Side-chain changes in an antibody Fv against a DUF559 domain-containing protein

The target was a DUF559 domain-containing protein from the Rhizobium/Agrobacterium group: MADHTGKKASKRHPGKTAQARRLRRDETDAEYRLWYELKSRRLNDFKFSRQVPLGPYIADFVCREKMLIVELDGSQHASSTHDRQRTLWLNTQGYAVLRFWNHEIFEELSQTLDTILVVLNTGTFLPDHPDRYSPALATGNRHQ

The starting Fv had a heavy chain (HC) and a light chain (LC), each numbered sequentially: VH: QITLKESGPTLVKPTQTLTLTCTFSGFSLSESGVEISWIRQPPGKALEWLASIDPIDLKEYNPSLKSRLTVTKDTSKNQVVLTMTNMDPVDTATYYCARESNQYFDYWGQGTLVTVSS VL: DIQMTQSPSSLSTSVGDRVTITCRASQDIGEYLAWYQQKPGKAPKLLIYDASNLQSGVASRFSGSGSGTDFTFTISSLQPEDVATYFCQQTLRGPLTFGQGTKLEIK

Co-folded model of the target and the binder:
């Protein structure tokens, strides 16, 4: 018999479980799609690593030579307090952070790769989306 | 516990096609983070990377062997299959499947020796 | 293709000795190098990735160093169970390539 409200709110709902599996699959697929373009120095001879531990965080893709992190955003928005704290911490470690939506990987891959190349080659931020690019903070990583 | 195991013929005649199956457990290709690769080692020689396949069916092949190799997967069976055409005695080797992350291999199968001889 | 050359091809030394094996890449590979151990009759085992990072569960007597083209693998104090062949691998670009191996034995 159902609980006192006739609901099983604590039980797994088919729609929520299916939605969670779909969201995780979409994030994984986007990561592999981008990784295929980045691995083995395929993107203009720059080297990337994926799932890189950096302090308390794990970065999606890192080019260590250029101190650039590329992140893919799924269903969780980058504007959350935790996401801002994470980005700020990475910026204090000398990393710039460049972000794309998962759908951009599938729908606008060429423009995504061009944007990554611009940042890799110029070391400057793109002005068109404040949530897109977060530059490294001047802390001394470049000074050695 | 993560395991991989190679299966298939141990003796193949020249010109025949080799088909090897990698069966793995303790992880799923439908989850983030890993690819499956095939590597071989001729007796007394260095390991040679052959092919890789990822969860979304993107594939890579060693360019020197690309025309002879096909890699496929069956995610529901936790299997990856390597096919290599036109076998020659120089292809005699131990064939391994391995789990790949960041272009290095953190878990390997025990390997299967494939001898190509008339 | 990036060629990986190991030295020496074989090595015989005593328990407790420090062991050093070198690996040279034909071109600059940064820190993108892995080391493997393969005991007789067994599958290869990853020991070190990114030149110097010890894989989880690997004994602390194993270490790696180097960048660019010259890399070193060290066993600080050889144990009897370390009898194996050791391989380096560049992880920078495809085709992924391996050193020819160094066979390590106890005197």
């Amino acid at each position: 018999m159902a609980d006192h409200t006739g609901k099983k709110a604590s039980k797994r709902h088919p729609g929520k479980t299916a939605q969670a599996r779909r969201l995780r699959r979409d994030e994984t697929d986007a990561e592999y799609r981008l990784w295929y373009e980045l691995k083995s120095r395929r993107l203009n001879d720059f080297k990337f690593s994926r799932q890189v531990p950096l302090g308390p965080y794990i970065a999606d893709f890192v080019c260590r030579e250029k101190m650039l992190i590329v992140e893919l955003d799924g269903s969780q928005h980058a504007s959350s307090t935790h996401d801002r704290q994470r980005t700020l911490w990475l910026n204090t470690q000398g990393y710039a952070v460049l972000r794309f939506w998962n759908h951009e990987i599938f729908e606008e891959l060429s423009q995504t790769l061009d944007t990554i190349l611009v940042v890799l080659n110029t070391g400057t931020f793109l002005p068109d989306h404040p949530d897109r690019y977060s530059p490294a903070l001047a802390t001394g990583n470049r000074h050695q | 516990q993560i395991t991989l195991k190679e299966s298939g013929p141990t003796l193949v005649k020249p010109t025949q096609t080799l088909t090897l199956t990698c069966t793995f457990s303790g992880f799923s290709l439908s989850e983030s983070g890993v690819e499956i690769s095939w590597i071989r080692q001729p007796p007394g020689k260095a390991l040679e990377w052959l092919a890789s396949i990822d969860p979304i069916d993107l594939k890579e092949y060693n360019p020197s062997l690309k025309s002879r190799l096909t890699v496929t997967k069956d995610t529901s069976k936790n299997q990856v299959v390597l096919t290599m055409t036109n076998m020659d005695p120089v292809d005699t080797a131990t064939y391994y499947c391995a789990r790949e992350s960041n272009q290095y291999f953190d878990y390997w199968g025990q390997g299967t020796l494939v001898t190509v001889s008339s | 293709d990036i060629q990986m050359t190991q030295s020496p091809s074989s090595l015989s030394t005593s328990v407790g000795d420090r062991v050093t094996i070198t690996c040279r890449a034909s071109q600059d590979i940064g820190e993108y190098l892995a080391w493997y151990q393969q005991k007789p009759g067994k599958a290869p085992k990853l020991l070190i990735y990114d030149a110097s990072n010890l894989q989880s569960g690997v004994a602390s007597r194993f270490s790696g160093s180097g960048s660019g083209t010259d890399f070193t693998f060290t066993i600080s104090s050889l144990q009897p169970e370390d009898v194996a062949t050791y391989f380096c691998q560049q992880t920078l670009r495809g085709p992924l390539t391996f050193g020819q191996g160094t066979k390590l034995e106890i005197k």

Every structure and effect described here came from computational prediction rather than measurement.

1. In the presence of LC L92K, in CDR-L3, predicted binding appeared essentially unaffected. The leucine had rested against target R41 and K47. The lysine kept only R41, bringing two positive charges together, and LC Y32 lost its hydrogen bond to target R64. The contacts did not explain why this cost so little. The starting design remained the incumbent, our best so far.

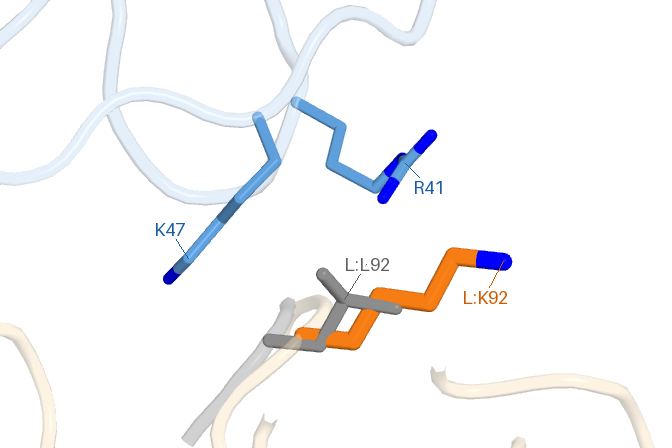
LC L92K near target R41 and K47, with the old side chain gray, the new one orange and target residues blue. Each close-up shows one of several predicted models, with close polar atoms joined by dashes; only those that persist from model to model count as bonds in the text.

2. Introduce HC I56W, in CDR-H2, and what you got was a steep decline in predicted binding. The isoleucine had nestled against target D29, Y32 and R33. With tryptophan, the Fv could not be placed reliably, perhaps because the double ring was too bulky for that spot. We kept isoleucine.

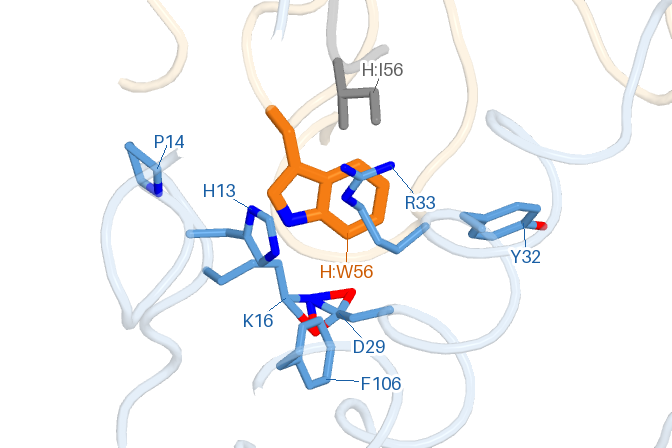
HC I56W, with target residues including D29, Y32 and R33.

3. Next door, HC P55Y appeared to compromise modelled binding severely. The proline had lain against target Y32, and the variant gave no trustworthy arrangement to inspect. Tyrosine adds bulk and removes proline's restraint on the backbone, so either crowding or a reshaped loop could have been responsible. The incumbent stood.

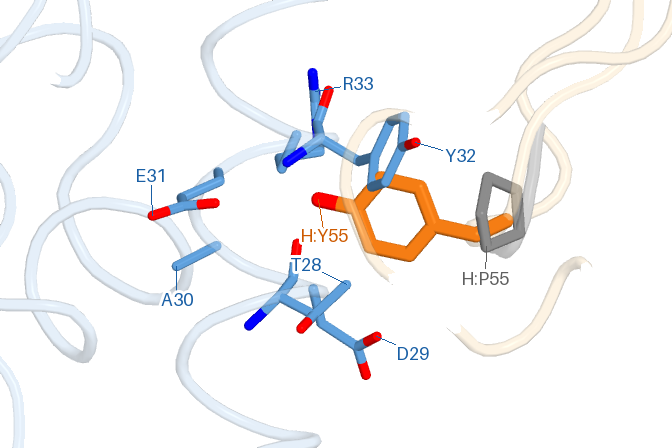
HC P55Y laid onto the earlier design's pose, beside target residues T28 through R33.

4. The model said HC E60D, also in CDR-H2, strengthened the interface. The glutamate had leaned on target K39 and R42 and formed salt bridges with both. Aspartate, one carbon shorter, kept both bridges without the packing. It may have held the same charge in place with less flexibility to give up. This variant became the incumbent.

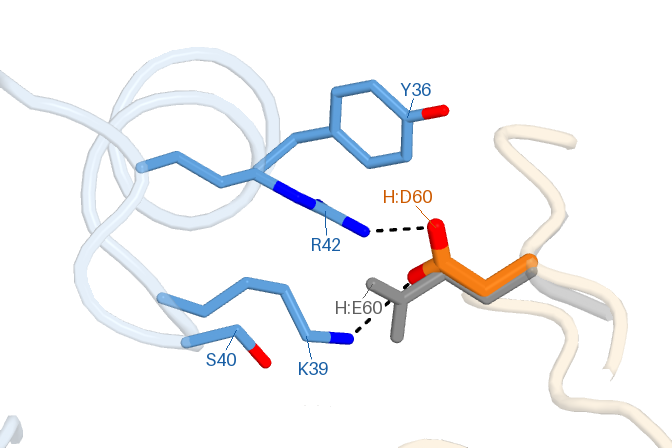
HC E60D, with target Y36, K39, S40 and R42.

5. With HC Q103N in CDR-H3, predicted binding appeared greatly diminished. The glutamine had sat against target S40, hydrogen bonding to its backbone, its side chain and target K47. Asparagine retained just the bond to the S40 side chain. HC V34 and HC D54 also lost contacts with target Y32, as did LC G94 with target S40. The amide probably needed glutamine's reach, and the change was dropped.

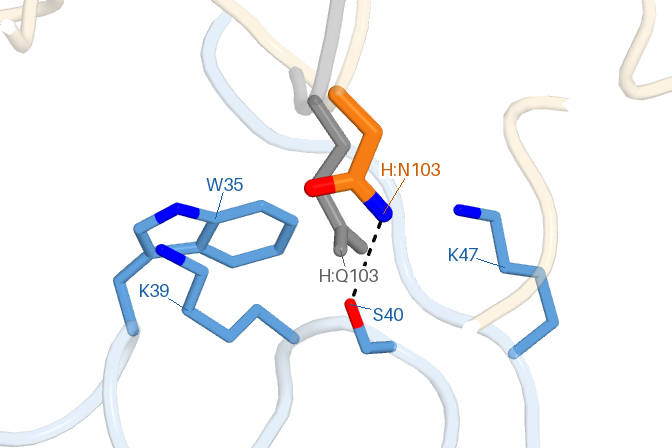
HC Q103N, with target W35, K39, S40 and K47.

6. Put HC S101F into the same loop, and what you got was an improvement in predicted binding. The serine had made no lasting contact, whereas phenylalanine settled against target R50 and Q51. A flat ring can lie along such long polar side chains, which plausibly extended the interface. The change was carried forward alongside HC E60D.

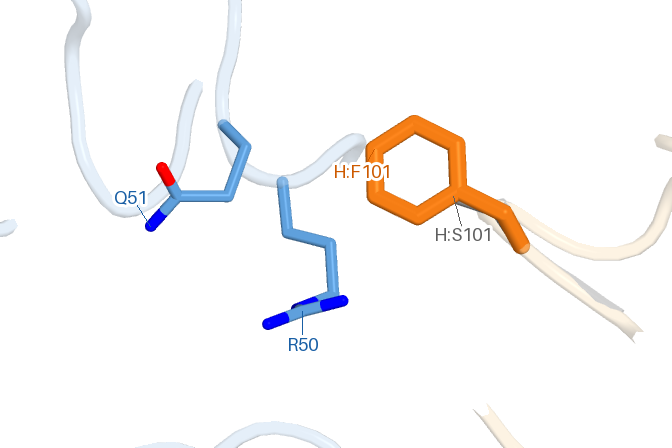
HC S101F, with target R50 and Q51.

7. According to the calculation, HC F101I appeared to compromise binding. Isoleucine did not maintain the ring's contacts with target R50 and Q51, and packing also lapsed between HC E35 and target Y32, and between HC N102 and target R50. With serine and isoleucine both behind phenylalanine, the ring's shape or reach seemed to matter beyond simple greasiness. Phenylalanine stayed.

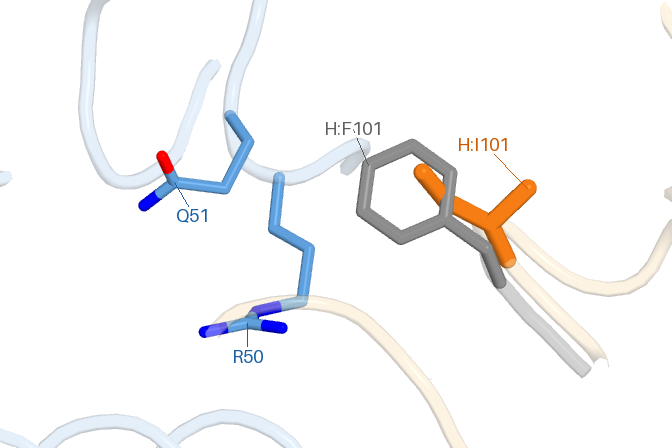
HC F101I, with target R50 and Q51.

8. The model said HC E100N, again in CDR-H3, weakened the interface. In the incumbent, the glutamate only grazed target K39, and asparagine found no regular partner. HC L29 gained a backbone hydrogen bond to target Y32, but HC G33, E35 and Q103 each lost a contact, with target R50, Y32 and S40 respectively. The acid may have attracted K39 from a distance or helped position the loops, and it was retained.

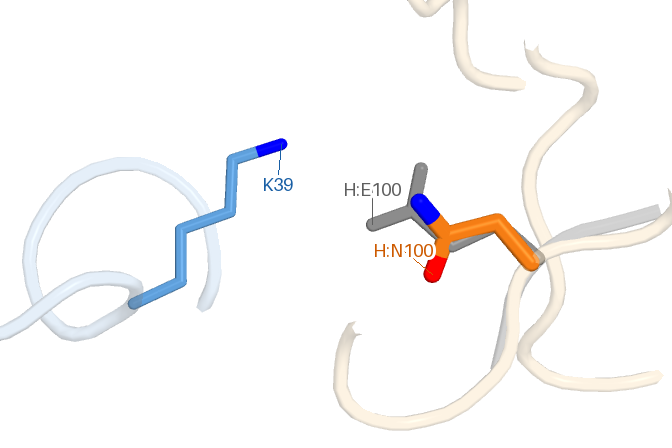
HC E100N, with target K39.

9. In the presence of LC L92D, predicted binding appeared greatly enhanced. Like leucine, aspartate lay against target R41 and hydrogen bonded through its backbone to target K47, but it added a salt bridge to R41. That pairing probably outweighed the packing lost against K47 and between HC E35 and target Y32. Since lysine had been neutral in step 1, the position seemed to reward an acid without requiring one. This became the new incumbent.

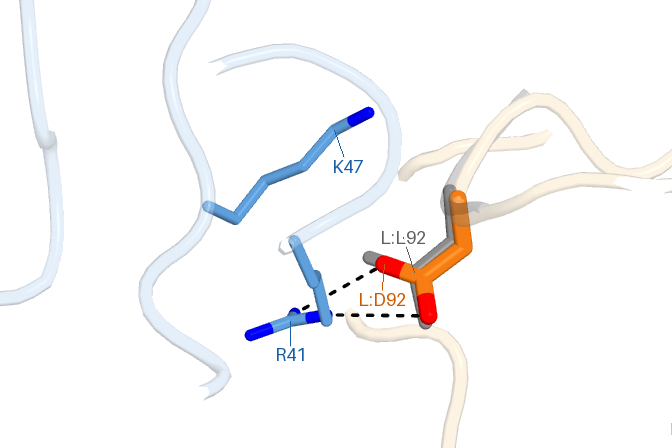
LC L92D, with target R41 and K47.

10. Introduce LC G94L, farther along CDR-L3, and you got no real shift in predicted binding. Leucine preserved glycine's backbone hydrogen bond to target S40 and added packing there, while HC Q103 lost a hydrogen bond to the same serine. The gain and loss may have cancelled. We stayed with glycine.

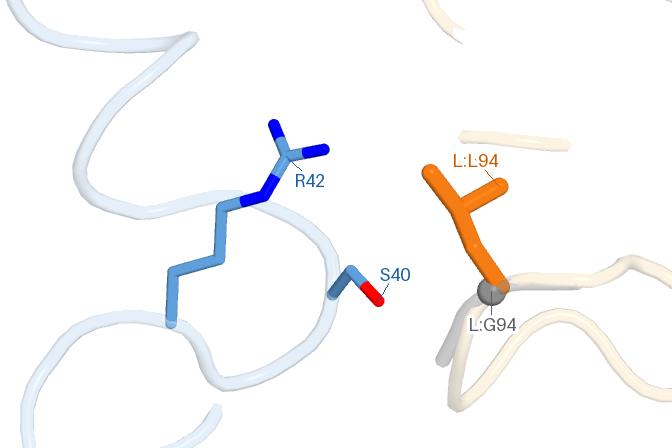
LC G94L, with target S40 and R42.

11. Per the prediction, the neighboring change LC R93Q appeared to be neutral. The arginine had touched target S40 and R41 and formed a salt bridge with target D45. Glutamine kept only the S40 contact. Losing the bridge was perhaps offset by removing a positive charge from beside R41. The incumbent held.

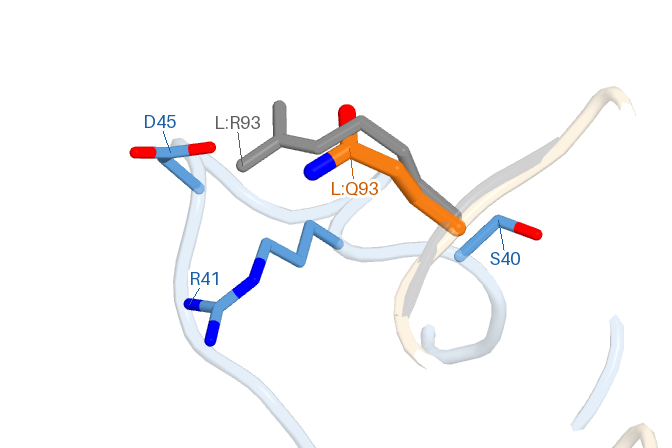
LC R93Q, with target S40, R41 and D45.

12. The model said HC S30V, in CDR-H1, left the interface about as strong as before. Serine and valine alike merely brushed target T28 and Y32, so a more hydrophobic side chain presumably had little surface to bury. The change was not kept.

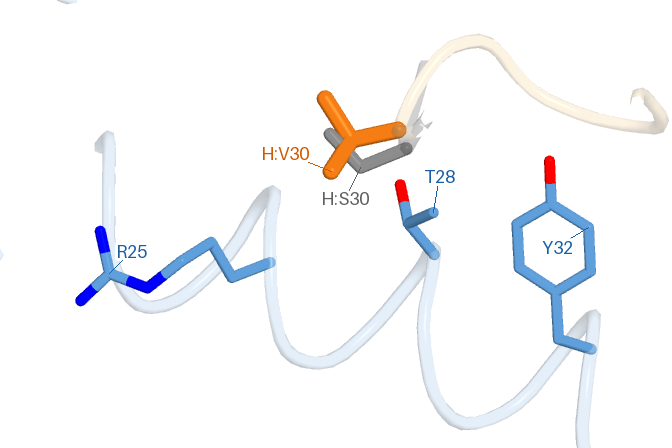
HC S30V, with target R25, T28 and Y32.

13. With LC Y32W in CDR-L1, computed binding appeared unaffected. Tryptophan rested on target K47 as tyrosine had, but lacked the hydrogen bond to target R64. That suggested either ring could cover the lysine and the bond was dispensable. Tyrosine remained in the incumbent.

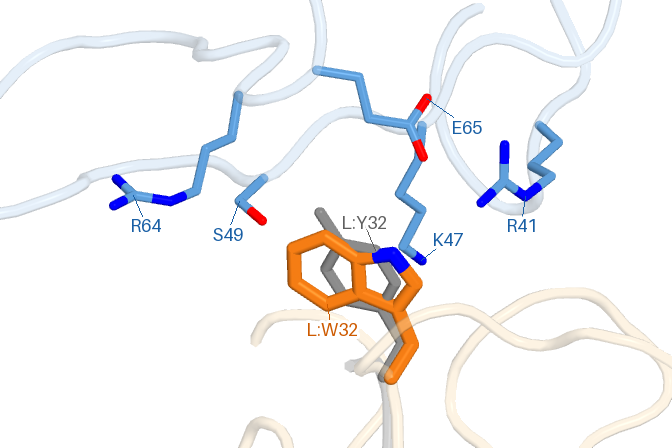
LC Y32W, with target residues including K47 and R64.

14. Make the change HC V34I, in CDR-H1, and you got much the same predicted binding. Both residues hydrogen bonded to target Y32 through their backbone, which probably made the extra carbon unimportant. A new contact between HC S32 and target Q51 brought no evident benefit, and valine stayed.

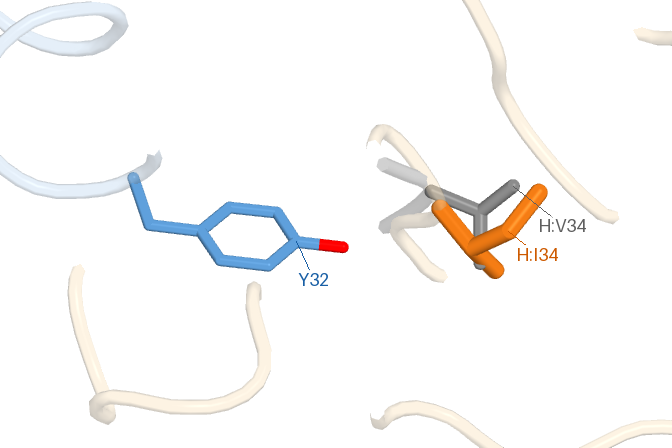
HC V34I, with target Y32.

15. Per the calculation, HC S30E appeared to be neutral. Glutamate, like serine, only skimmed target T28 and Y32. With small polar, hydrophobic and acidic side chains all faring alike, this position seemed too peripheral to matter much. The incumbent was unchanged.

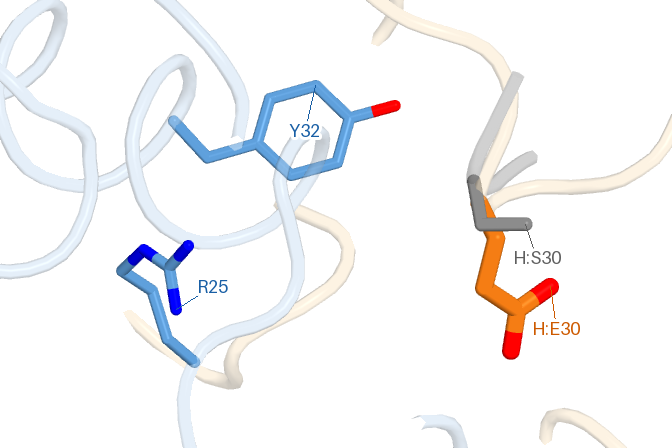
HC S30E, with target R25 and Y32.

The best design overall carried HC E60D, HC S101F and LC L92D, and it was predicted to bind far better than the start, with a confidently modelled interface: VH: QITLKESGPTLVKPTQTLTLTCTFSGFSLSESGVEISWIRQPPGKALEWLASIDPIDLKDYNPSLKSRLTVTKDTSKNQVVLTMTNMDPVDTATYYCAREFNQYFDYWGQGTLVTVSS VL: DIQMTQSPSSLSTSVGDRVTITCRASQDIGEYLAWYQQKPGKAPKLLIYDASNLQSGVASRFSGSGSGTDFTFTISSLQPEDVATYFCQQTDRGPLTFGQGTKLEIK

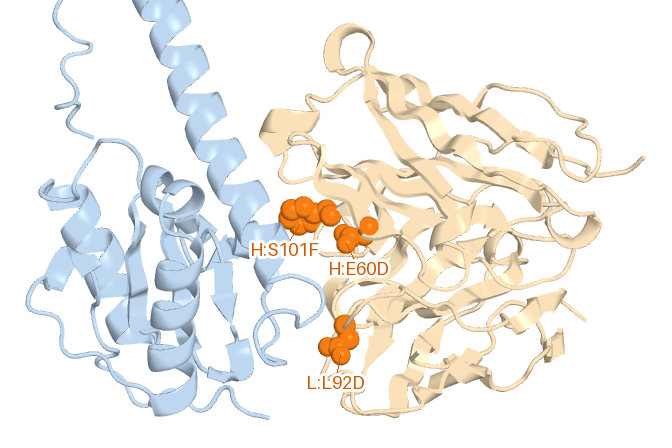
The whole final complex, with the target pale blue, the binder pale orange and the side chains that differ from the start as orange spheres.

So what did this target want from a binder? The predictions favored short acids facing its basic loop: aspartate at HC 60 for target K39 and R42, and aspartate at LC 92 for target R41. In CDR-H3, they favored phenylalanine at HC 101 against target R50 and Q51, glutamine at HC 103 to reach target S40 and K47, and glutamate over asparagine at HC 100. Against the target helix bearing Y32, they preferred the compact HC P55 and I56. HC E35 and LC E31 also formed salt bridges, with target K39 and R64 respectively, though neither was varied.

The predictions argued against large aromatics at HC 55 and 56, a shorter amide at HC 103, and giving up the ring at HC 101 or the acid at HC 100. The changes tried at HC 30 and 34 and at LC 32, 93 and 94 made little predicted difference, so those positions looked the most forgiving.